The target is a C4-type Zn-finger protein from Halomonas.

Target sequence: MREAPIRPRIPCPHCGTNMRIRKSQGLTPVYREAVFECRNENCGWRAKASIEFTHTIAPSDHPNPTVRLPLVPRLRELALSQAAANA

Starting binder sequence: HNFDNMSVREWLAAGKELAAEGREAIRLARASGLTALADLLRDMLEDLIKELRKVRDAHRAGTATANEADDVVFTYHINLQGLIGDYEDAVQ

In silico complex, binder last:
């Protein structure tokens, strides 16, 4: 049984029509800036946005040492609890 | 595969494949009677081809960077995927 892939769509907060990216720039491996534009010509909204990886949810098996994101708070608390138990 | 080390030439090849996907999406939308969506797809594809030509010309002149090519492919990959999603919703 095949499932349709999830498609990235970002609805305009003013009118609900999906936005498009006019341009983007990857500034670091974890941070990209983009200009979004509403596809509804009668709305006309444009906005600058950033796309940023903020937290590691699962560590990479092949880490890039320049990518140093915090673990999500639940996993950080678990790791600290395990270190204290081993002490 | 190491996407962070792709050359300009490899990114241009990825852009060509993206354009082929866009042409197929246009065909499907027109065959489904979704003329407005097909026109949006065509406009996006024309912009992609224009930007890929700029990167290709810069590459031939020795001034292109892999990041510039990556930025073009990223932008139009996301935009195409969004319009394909709109197509899939409309034919559901």
């Amino acid at each position: 049984m095949r499932e349709a892939p999830i498609r990235p769509r970002i609805p305009c907060p003013h009118c609900g029509t999906n936005m498009r990216i006019r341009k983007s720039q990857g500034l670091t491996p974890v941070y990209r800036e983009a200009v979004f534009e509403c596809r509804n010509e009668n709305c006309g909204w444009r906005a600058k946005a950033s796309i940023e990886f903020t937290h590691t949810i699962a560590p990479s098996d092949h880490p890039n040492p320049t990518v140093r994101l915090p673990l999500v708070p639940r996993l950080r608390e678990l790791a600290l609890s395990q270190a204290a138990a081993n002490a | 595969h190491n996407f962070d080390n792709m050359s300009v030439r490899e990114w241009l090849a990825a852009g060509k494949e993206l354009a082929a996907e866009g042409r197929e999406a246009i065909r499907l939308a027109r065959a489904s009677g979704l003329t407005a969506l097909a026109d949006l797809l065509r406009d996006m594809l024309e912009d992609l081809i224009k930007e890929l030509r700029k990167v290709r010309d810069a590459h031939r002149a020795g001034t292109a960077t892999a990041n510039e090519a990556d930025d073009v492919v990223f932008t139009y990959h996301i935009n195409l995927q969004g319009l394909i999603g709109d197509y899939e919703d409309a034919v559901q």

All structures and binding effects described here are predicted by computation, not measured.

Q: What do D86Q and D89L, in helix 3, do to the starting binder, our first reference?

A: The mutant is predicted to bind far worse. Both aspartates form salt bridges with target R9, and D86 also hydrogen-bonds to target N18. Without them, no reliable pose emerges. Losing negative charge beside the arginine is a likely cause, though the two mutations cannot be separated.

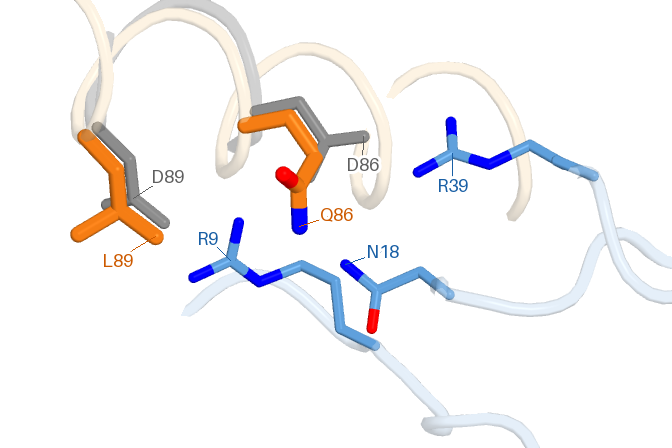
D86Q and D89L overlaid on the reference pose, with old side chains gray, new ones orange, and target R9, N18 and R39 blue. Here and below, any dashes link polar atoms that lie close in one sampled model; the text counts only contacts that most of the models share.

Q: How does D71L, earlier in that helix, fare?

A: It is computed to be strongly unfavorable. D71 pairs with target R32, rests against Q25 and hydrogen-bonds to the G26 backbone. Leucine can make neither polar interaction, which may explain why the binder's placement becomes uncertain.

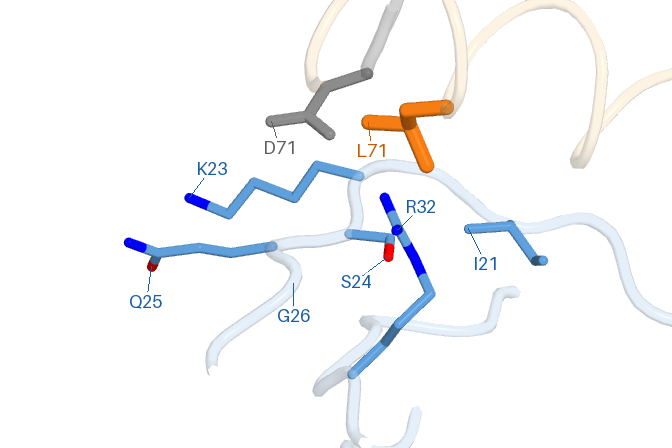
D71L with target S24, Q25, G26 and R32.

Q: What if one hydrophobic side chain replaces another, as in F74I?

A: This mutant underperforms badly in silico. The F74 ring, on helix 3, lies against target S24, R32 and I51. The smaller, branched isoleucine probably cannot cover that surface, and no dependable complex is modelled.

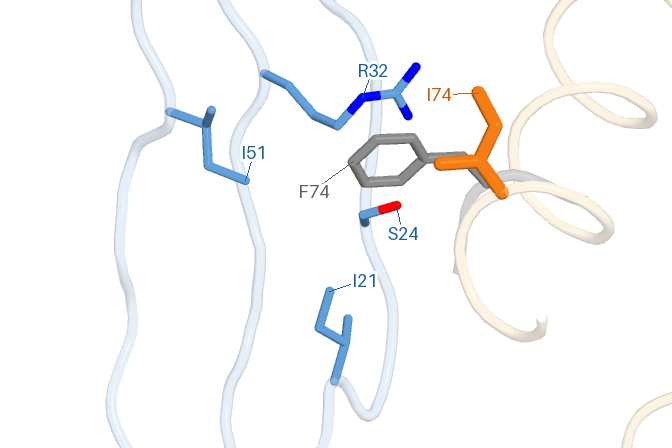
F74I superimposed on the reference pose, beside target I21, S24, R32 and I51.

Q: Suppose helix 3 takes both T75E and G82K?

A: Predicted binding is much worse, with no clear pose. T75 touches target I21 and hydrogen-bonds to S24, while binder G82 only grazes target P8 and R9. A long, charged side chain may crowd either site.

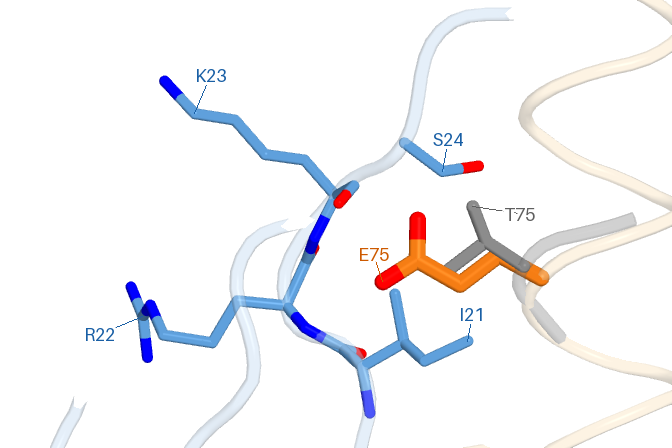
T75E laid over the reference pose, near target I21, R22, K23 and S24.

Q: What does reversing a charge with E88R do?

A: It is computed to be highly unfavorable. E88, late in helix 3, forms a salt bridge with target R7. An arginine would presumably repel that partner, and the mutant cannot be placed with confidence.

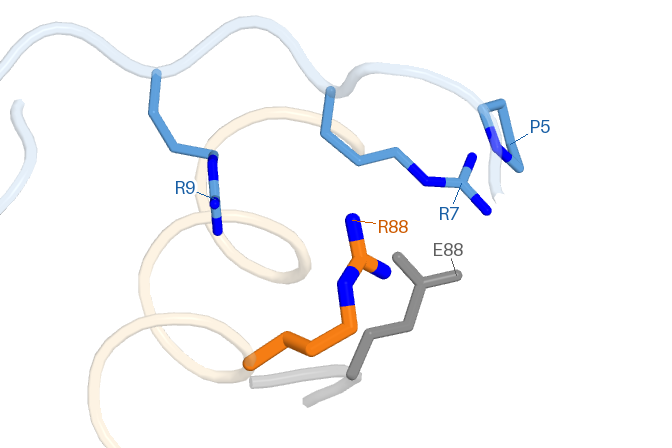
E88R on the reference pose, with target P5, R7 and R9.

Q: And I78M together with L83T?

A: The pair underperforms in silico. On helix 3, I78 contacts target I21, and L83 leans on target R39. Flexible methionine or smaller, polar threonine might loosen that packing, but the mutant's pose is too uncertain to tell.

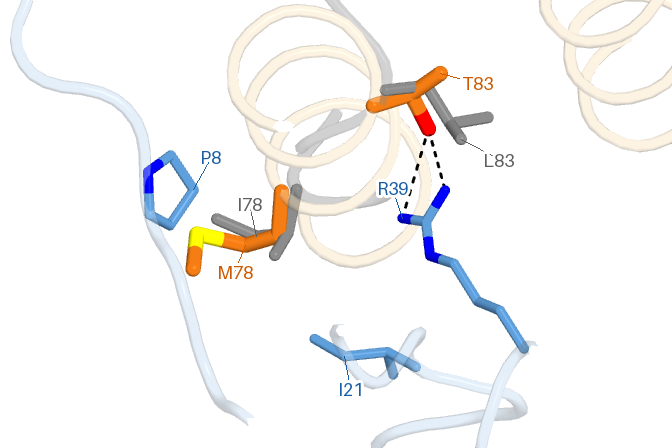
I78M and L83T with target P8, I21 and R39.

Q: How about I78F together with Q81H?

A: This mutant is predicted to bind better and becomes the reference, carrying both mutations forward. Where I78 packs against target I21, F78 reaches P8, I10, I21 and F36. Binder H81 keeps the glutamine's hydrogen bond to target R7 and its contact with P8, and binder F74 now meets target I21 too. Fuller coverage of a hydrophobic patch is a plausible reason, although this comparison isolates neither mutation.

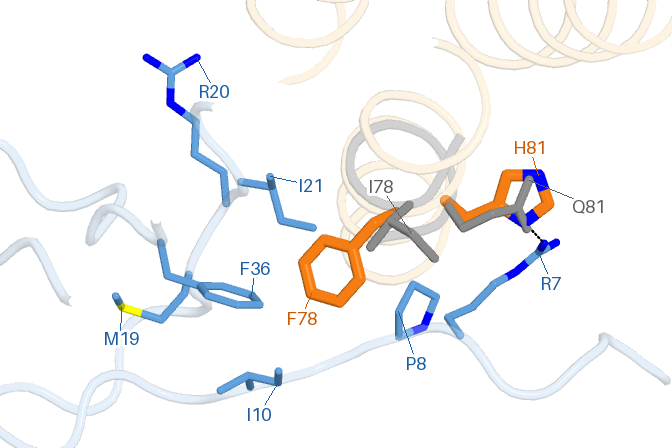
I78F and Q81H among target R7, P8, I10, I21 and F36.

Q: What happens with D70Y, early in helix 3?

A: It underperforms by a wide margin in silico, leaving no trustworthy pose. D70 forms a salt bridge with target R32, which a bulky, neutral tyrosine cannot reproduce.

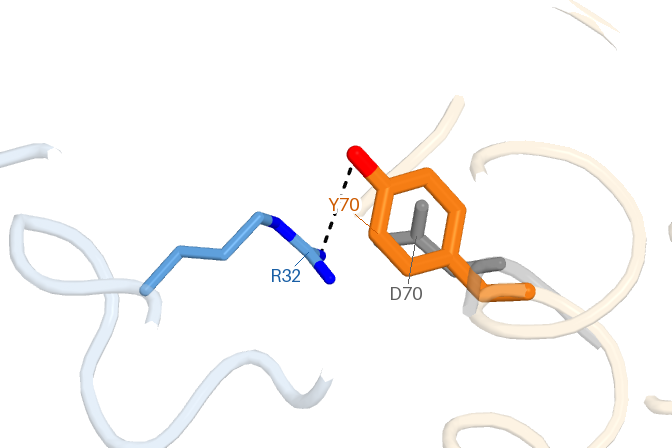
D70Y beside target R32.

Q: What comes of adding a large side chain through G85W?

A: The mutation is computed to be unfavorable. G85, in helix 3, hydrogen-bonds through its backbone to target R9. Tryptophan instead packs against R7 and R9, and binder H77 gains contact with target P8, but binder D89 loses its salt bridge to R9. The added packing apparently does not repay the lost polar interactions.

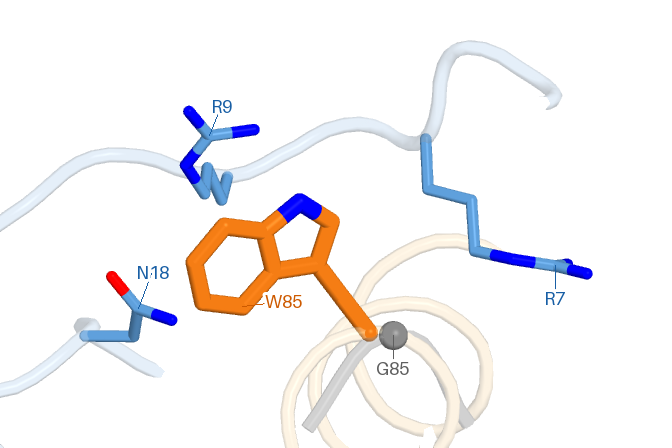
G85W with target R7, R9 and N18.

Q: Where do F78H and D89N leave the design?

A: It is predicted to bind far worse, and its placement is unresolved. Histidine puts a more polar ring where F78 meets target P8, I10, I21 and F36, while asparagine removes a charge that pairs with target R9. Either could contribute.

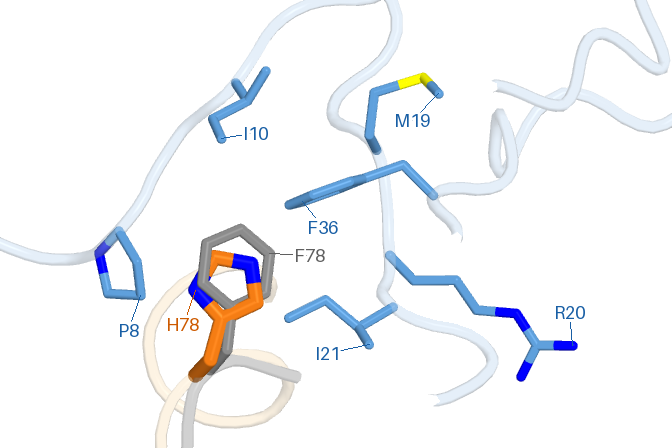
F78H overlaid on the reference pose, amid target P8, I10, I21 and F36.

Q: Turning to helix 2, what does M44E do?

A: It greatly outperforms the reference in silico and is kept, joining F78 and H81 in the new reference. M44 only brushes target R20, whereas E44 forms salt bridges with both R20 and R39. Binder D86 gives up a bridge to target R39, but engaging two arginines from helix 2 seems well worth the exchange.

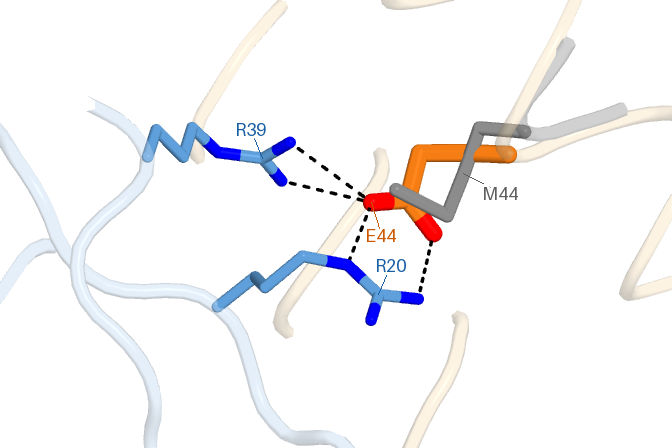
M44E with target R20 and R39.

Q: What follows from combining L40F and D89A?

A: Binding is predicted to be worse. Binder position 40, in helix 2, hardly reaches target R39 as either leucine or phenylalanine. Binder A89 loses the salt bridge to target R9 and makes no lasting contact, so it is the likelier cause, though it is not tested alone.

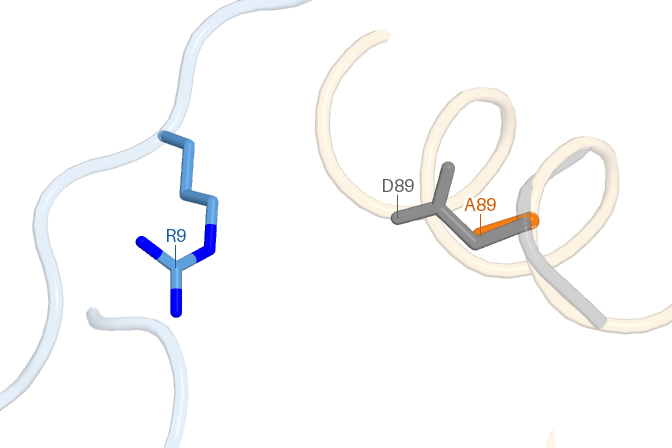
D89A beside target R9.

Q: What if F78I restores the starting residue?

A: The reversal is computed to be unfavorable. Isoleucine retains target P8 and I21 but loses I10 and F36. Because binder H81 stays in place, this comparison isolates a predicted benefit of phenylalanine, probably its reach across the patch.

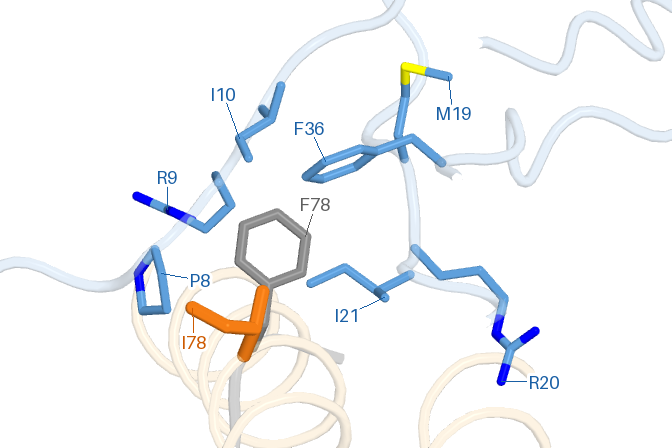
F78I among target P8, I10, I21 and F36.

Q: How do G85Y and D89G behave together?

A: They underperform severely in silico. Y85 lies against target R7 and R9 and, like the glycine, hydrogen-bonds to R9. Binder H77 gains contact with target P8, and binder F78 with target R9 and R20. However, G89 has no stable partner, binder D86 also loses its bridge to R9, and binder F74 leaves target I51. Again, new packing seems a poor substitute for charge pairing.

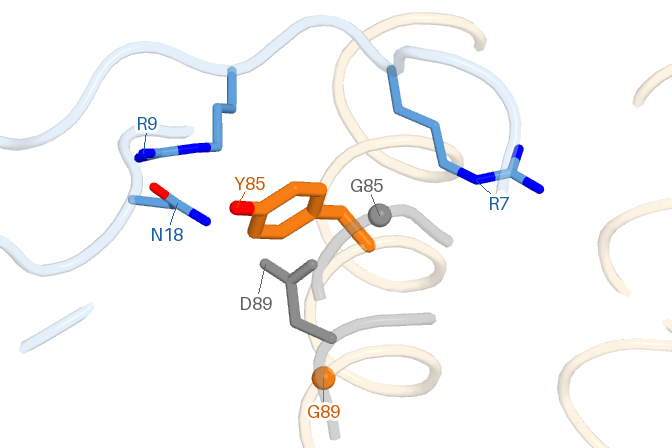
G85Y and D89G with target R7, R9 and N18.

Q: What about two tryptophans, E44W and D89W?

A: This mutant is predicted to bind much worse. It removes the acid that bridges target R20 and R39 and one that bridges target R9, and no convincing pose remains. Lost charge, added bulk or both may be responsible.

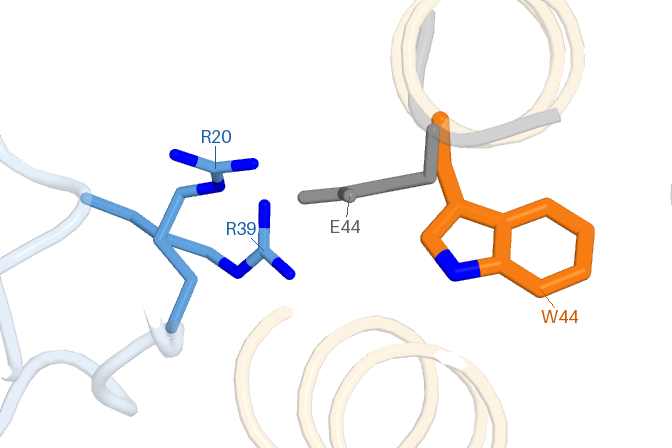
E44W superimposed on the reference pose, near target R20 and R39.

Q: How does D86Y compare with the reference?

A: It underperforms in silico. The aspartate pairs with target R9 and hydrogen-bonds to N18. Tyrosine keeps a hydrogen bond to N18, adds one to its backbone and packs against it. Binder D71 and N79 also gain backbone hydrogen bonds to target S24 and R39, respectively. The missing salt bridge to R9 probably outweighs these gains.

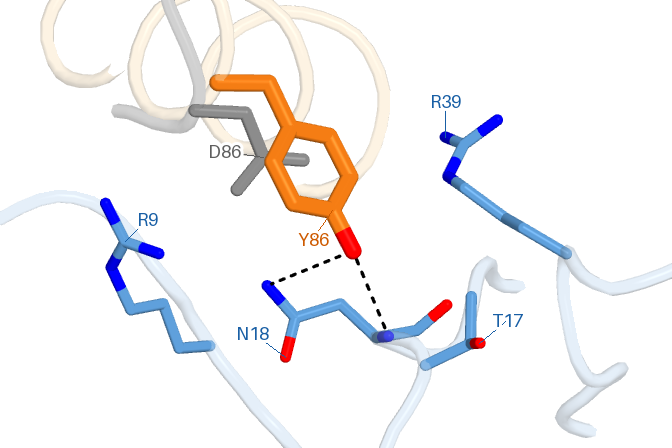
D86Y with target R9, T17, N18 and R39.

The best design overall carries M44E, I78F and Q81H. It is predicted to bind far better than the start, with a confidently modelled interface.

Final binder sequence: HNFDNMSVREWLAAGKELAAEGREAIRLARASGLTALADLLRDELEDLIKELRKVRDAHRAGTATANEADDVVFTYHFNLHGLIGDYEDAVQ

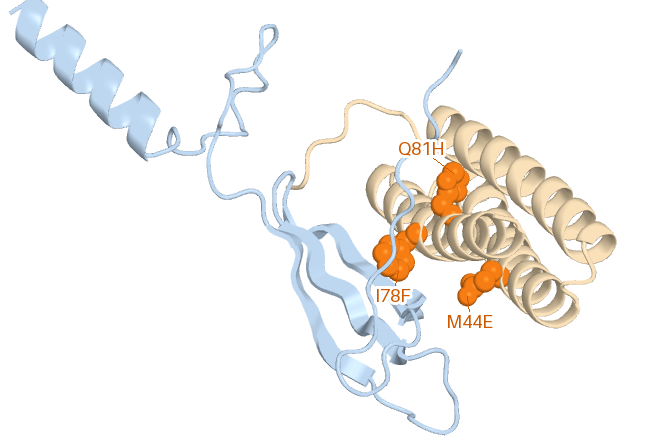
The whole final complex, with the target pale blue, the binder pale orange, and the side chains changed by M44E, I78F and Q81H as orange spheres.

What, then, does this target want? The predictions favor acidic binder side chains facing its arginines: E44 for target R20 and R39, D70 and D71 for target R32, D86 and D89 for target R9, and E88 for target R7. Between the acidic ends of helix 3, they favor phenylalanine over isoleucine at both 74 and 78, covering the hydrophobic surface around target I21. Binder T75, N79 and H81 add hydrogen bonds and L83 adds packing, though their individual contributions are untested.

The predictions argue against neutralizing or reversing those acids, and against replacing binder G85 with a large aromatic residue. On this surface, extra packing that costs a salt bridge to target R9 is computed to be a losing trade.